Engineer: The target is an NlpC/P60 domain-containing protein from the Bacillus cereus group: MSYEGEKWINPNASEVSGVIELALKQLGKPYVFGASGPNSFDCSGFIYYVYKNNGYSISRNSVAGYWPMVIKINDPQPGDLVFLQNTYTPGPSHMGIYLGNGEFIHAGSEQTGVVRGDVFSSYNQKHFLGYGRFKK

The starting design is a 64-residue minibinder: MTAEEVRELMQILKNMKARTEVLRLRLYKSGKMSKSEYEEMKRRADEFYNGHMAVSRALLAAAQ

Predicted complex (target, then binder):
Amino acid sequence: MSYEGEKWINPNASEVSGVIELALKQLGKPYVFGASGPNSFDCSGFIYYVYKNNGYSISRNSVAGYWPMVIKINDPQPGDLVFLQNTYTPGPSHMGIYLGNGEFIHAGSEQTGVVRGDVFSSYNQKHFLGYGRFKK
Amino acid sequence: MTAEEVRELMQILKNMKARTEVLRLRLYKSGKMSKSEYEEMKRRADEFYNGHMAVSRALLAAAQ
């Protein structure tokens, strides 16, 4: 869940709030390889859809394509990106949107669709690559 | 990465391809996907699979 209980002054608050709101609206939608919304997504297509519709100037790319483009972040904020590696191919291979408190949202697989995940699960820690932030 | 780890990833990717093929056919047969959409998504999926398999094969060759 994103951190909304205490208000923090964040210079990007309205755009980040829009990213998280739009991402959460996609929960339960199916995963379809190559899809970029609005009805279905693959993992990078989900990120593209959410960010493009919140004023970010990004093009459609693969996970491996997005990884070198992001600012690397050690202390993620809600809206930042979570990257995983070596899930089905060597190198950057999966991504999602951080929600705070160790949770992220992603288009997980054909079996799950868009779901919440736990960054600190054994699987996600084994495959953890890093957090990132798109340049505005 | 070890050669064994690369081979494990290649098997995961093969399994993903198989599952994607089943889902795509189901969507097409149920009328939720047109023939042209089916063919385009198949082409994209095959290109993705072939590209990643080529990377993995190159890593295996370099490890040997």

Where does it sit?

Analyst: Its two helices lie across a site made mostly of loops, including target P30 to A35, R60 to S62, N86 to P90, and E110. The structures are modeled, so every binding effect here is a prediction rather than a measurement.

Engineer: Binder L9, in the first helix, rests against target N86, Y88, T89 and P90. Is L9D a gain or a loss for binding?

Analyst: A predicted loss, with no reliable pose for the mutant. Aspartate probably puts a charge where leucine supplies nonpolar packing.

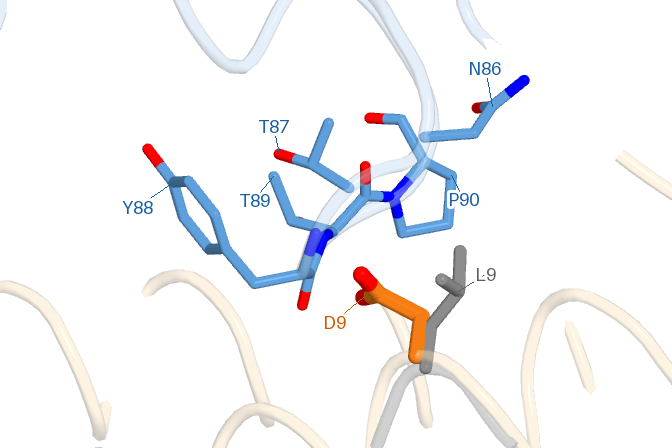
L9D overlaid on the reference pose near target N86 to P90, with the old side chain gray, the new one orange and target residues blue. The close-ups each come from a single predicted structure, whose polar contacts are dashed; a bond that most other predictions lack is treated as absent in the text.

Engineer: Binder L13 grazes target Y88. Is L13E better, worse or the same as the reference, our best design so far?

Analyst: Predicted to be worse, and its placement is uncertain. A carboxylate may be costly to bury beside that ring.

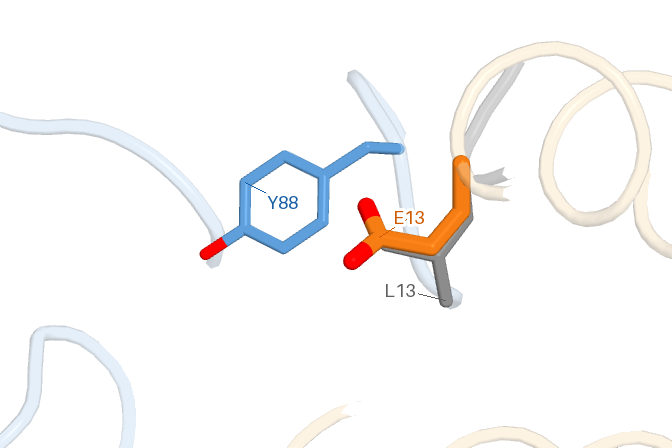
L13E overlaid on the reference pose beside target Y88.

Engineer: Binder F48, in the second helix, meets target F33 and Y88. Quick check on F48H: gain, loss or wash?

Analyst: A computed loss, without a dependable pose. The smaller, more polar histidine probably suits these aromatic neighbors less well.

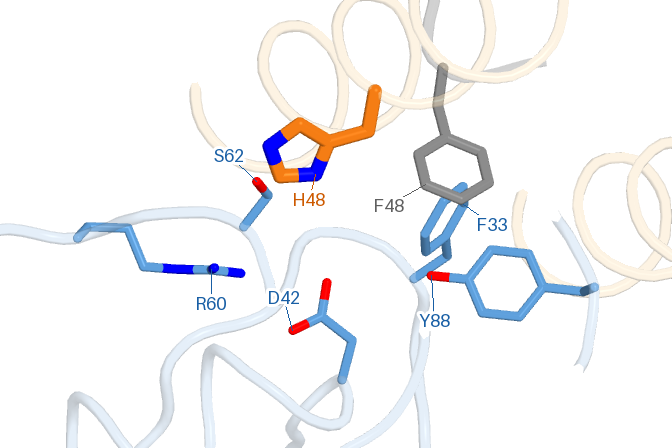
F48H with target F33, R60, S62 and Y88.

Engineer: Binder A45 lies against target F33. Is A45Q expected to enhance or reduce affinity?

Analyst: Expected to reduce it. No convincing pose emerges, but glutamine may need more room than the ring leaves.

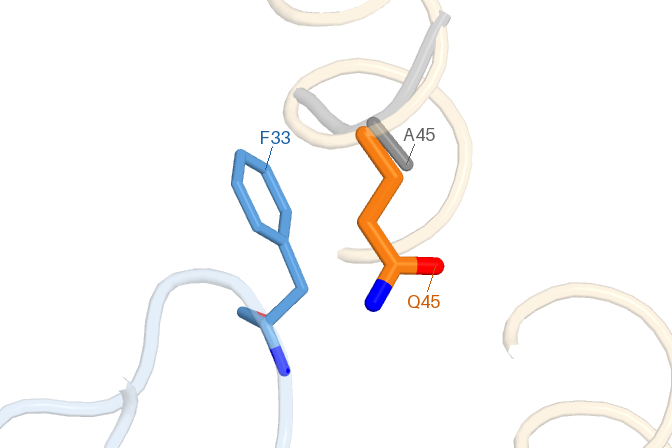
A45Q overlaid on the reference pose beside target F33.

Engineer: Binder S56 only brushes target T89 and P90. Is S56N a gain or a loss?

Analyst: Seemingly a loss, in the prediction. The pose is uncertain, and such faint contacts don't explain the result.

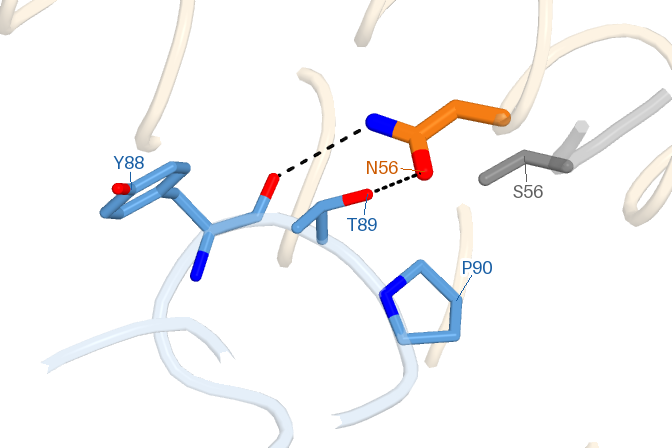
S56N with target Y88, T89 and P90.

Engineer: Binder T20, in the first helix, touches target F33 and hydrogen-bonds to E110. Is T20Y better, worse or the same?

Analyst: Worse, as modeled, with no trustworthy placement. Tyrosine may be too bulky here.

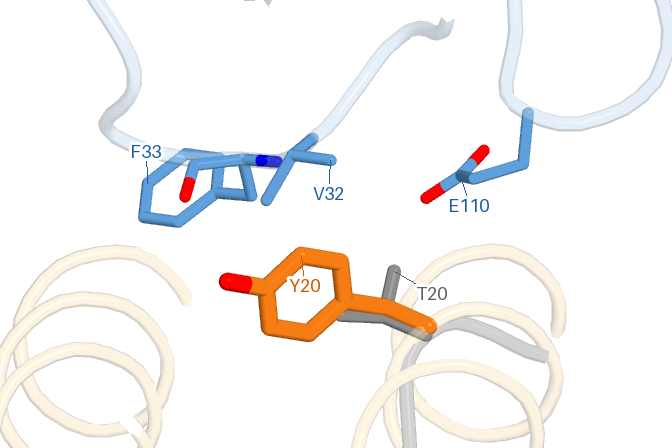
T20Y overlaid on the reference pose near target V32, F33 and E110.

Engineer: Binder M41, in the second helix, contacts target A35. M41F: gain, loss or wash?

Analyst: A predicted loss. Its contacts are unresolved, though a rigid ring may fit this loop poorly.

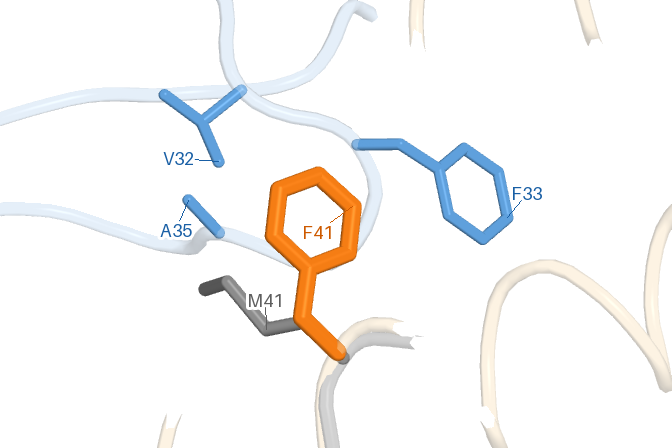
M41F overlaid on the reference pose near target V32, F33 and A35.

Engineer: Binder L27 just reaches target V32. Should L27E enhance or reduce affinity?

Analyst: It is expected to do neither. Without a reliable pose, that is weak evidence that the position tolerates charge. The starting design remains the reference.

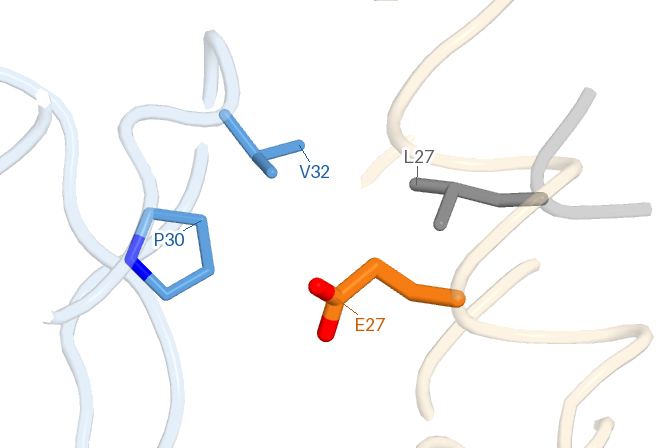
L27E with target P30 and V32.

Engineer: Back to binder T20, with its contacts to target F33 and E110. Is T20S a gain or a loss?

Analyst: A large predicted gain, and this becomes the reference. Serine still touches target F33 but lacks the E110 hydrogen bond here. Binder R24 gains a hydrogen bond to the target's F33 backbone, and binder M41 and R44 reach target G34 and R60, respectively. Binder H52 loses its hydrogen bond to target T89. Removing a methyl group may let the helices settle against the F33 loop.

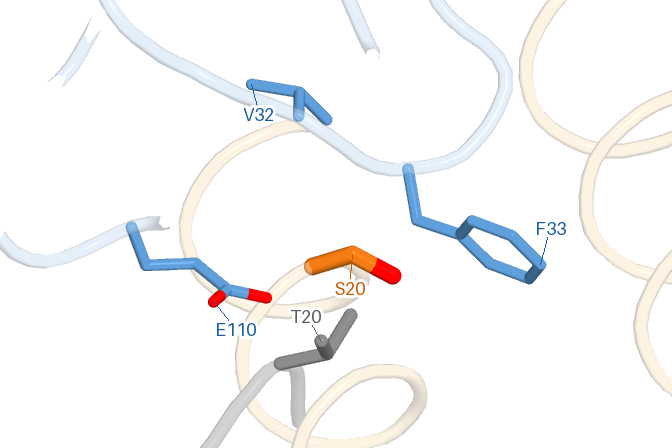
T20S with target V32, F33 and E110.

Engineer: Binder M16 nestles among target Y31, F33 and Y88, while binder A45 meets target F33. Is M16E/A45R better, worse or the same?

Analyst: Predicted to be far worse, in a different pose. Binder E16 hydrogen-bonds to target S62, and binder R45 skims target Y88 and T89. Charges probably disrupt the aromatic patch, though neither change can be blamed alone.

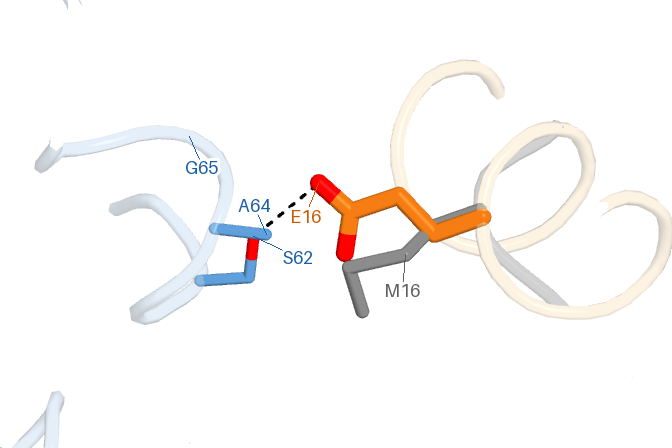
M16E near target S62, A64 and G65, with the old binder overlaid on the new pose.

Engineer: Binder V6 grazes target P90. Binder R44 contacts target G34 and the likewise positive R60. V6I/R44T: gain, loss or wash?

Analyst: A computed gain, so both carry forward. Binder I6 has no persistent target contact, and T44 keeps target G34. Binder E37 gains a hydrogen bond to target N39, while binder R24 loses its bond to target F33 and binder F48 its packing there. Relief of charge repulsion is plausible, but R44T is not isolated.

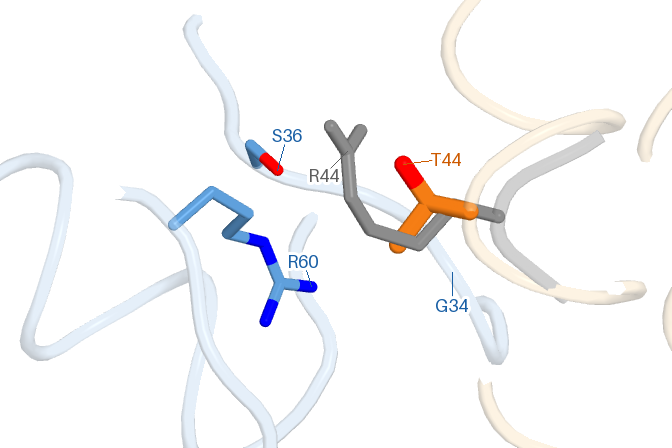
R44T with target G34, S36 and R60.

Engineer: Binder F48 now lies along target R60, N61 and S62. Is F48R expected to enhance or reduce affinity?

Analyst: Expected to reduce it sharply. Arginine touches target F33 and S62, and probably repels nearby R60. Binder E37 loses its bond to target N39, and new hydrogen bonds from binder S20 apparently don't compensate.

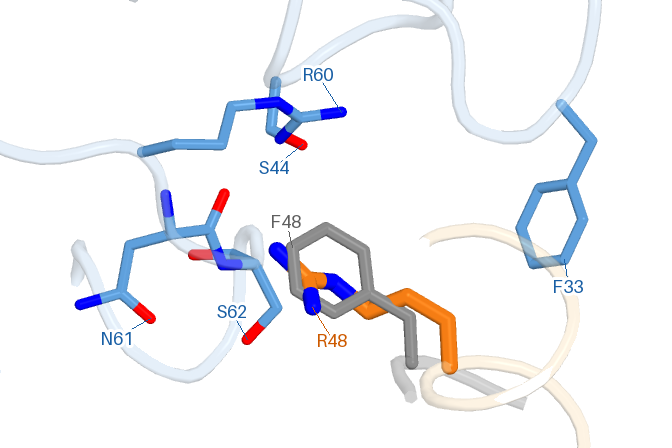
F48R with target F33, R60, N61 and S62.

Engineer: Binder A45 still sits on target F33. Is A45E better, worse or the same?

Analyst: Far worse, by prediction. Glutamate keeps that contact, but binder F48 shifts from target R60 and N61 to F33, and binder M41 leaves target G34. As with glutamine, crowding is a likely cause.

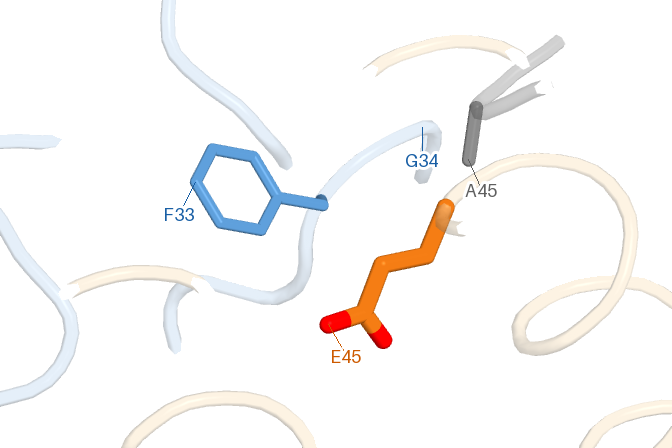
A45E with target F33 and G34.

Engineer: Binder M41 now covers target V32, G34 and A35. Is M41S a gain or a loss?

Analyst: A modeled gain, making this the reference. Serine keeps only target A35, but binder S20 and R24 reach target V32, and S20 hydrogen-bonds to the target's F33 backbone. Less bulk may let the loop approach, consistent with the M41F result.

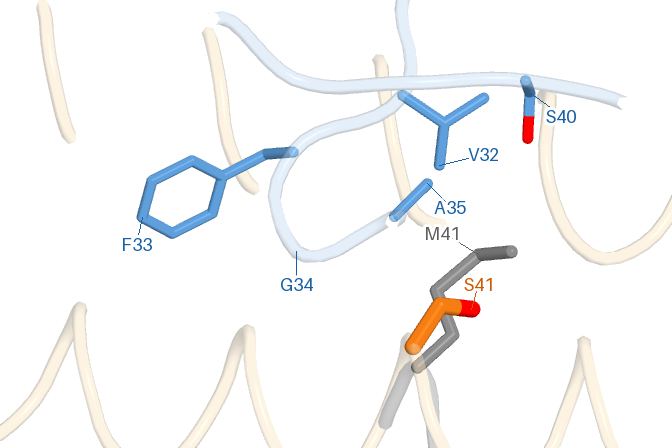
M41S with target V32 to A35 and S40.

Engineer: Binder K17 touches target F33, and binder F48 spans target F33, R60, N61 and S62. K17Y/F48L: gain, loss or wash?

Analyst: A predicted wash, so the reference stands. Both new residues touch target F33, and leucine also keeps S62. A nonpolar side chain may suffice at binder position 48, or the changes may offset each other.

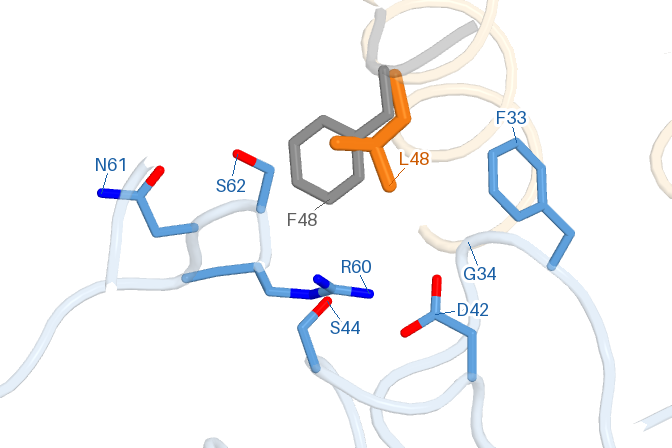
F48L with target F33, R60, N61 and S62.

Engineer: Binder M33, in a loop, brushes target N39 and S40, while binder S41 meets target A35. Should M33F/S41D enhance or reduce affinity?

Analyst: It is expected to reduce it greatly. The new phenylalanine contacts target N39, and the aspartate only skims target G37 to S40. Some contacts form elsewhere, but binder M1 and L9 lose target N86, and L9 also loses target Y88. Aspartate may displace the binder, though either change could be responsible.

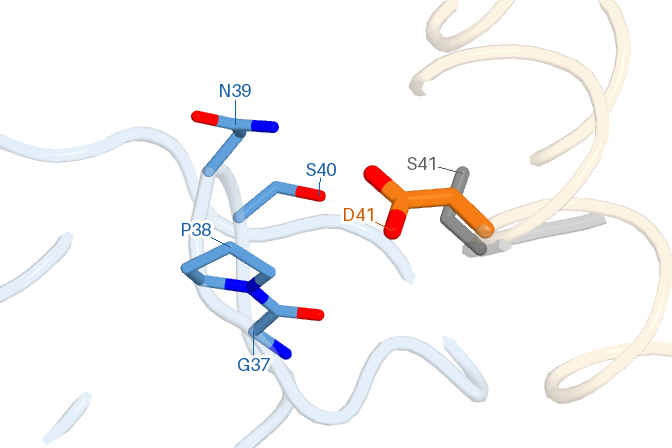
S41D near target G37 to S40, with the old binder overlaid on the new pose.

Engineer: Which design ranks highest overall?

Analyst: V6I/T20S/M41S/R44T, which has a confidently modeled interface and is predicted to bind far better than the start: MTAEEIRELMQILKNMKARSEVLRLRLYKSGKMSKSEYEESKRTADEFYNGHMAVSRALLAAAQ

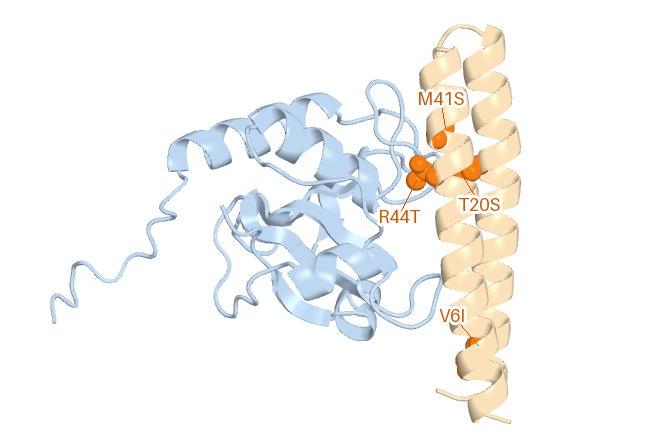
The final complex, with the target pale blue, the binder pale orange and the V6I/T20S/M41S/R44T side chains as orange spheres.

Engineer: What does this target want from a binder?

Analyst: The predictions favor nonpolar cover for target F33 and Y88, supplied by binder L9, I12, L13, M16, A45 and F48. Polar contacts surround that core in the final model. Binder S20 and R24 hydrogen-bond to the target's F33 backbone, and binder E37 to target N39. Target E110 takes a hydrogen bond from binder S20 and a salt bridge from binder R19.

They also favor small side chains facing the target's V32 to A35 loop: serine at binder positions 20 and 41, and alanine at 45. Neutral threonine appears to suit position 44, though that evidence comes from a paired change. They disfavor bulk against that loop, charges in the nonpolar core, and positive side chains beside target R60.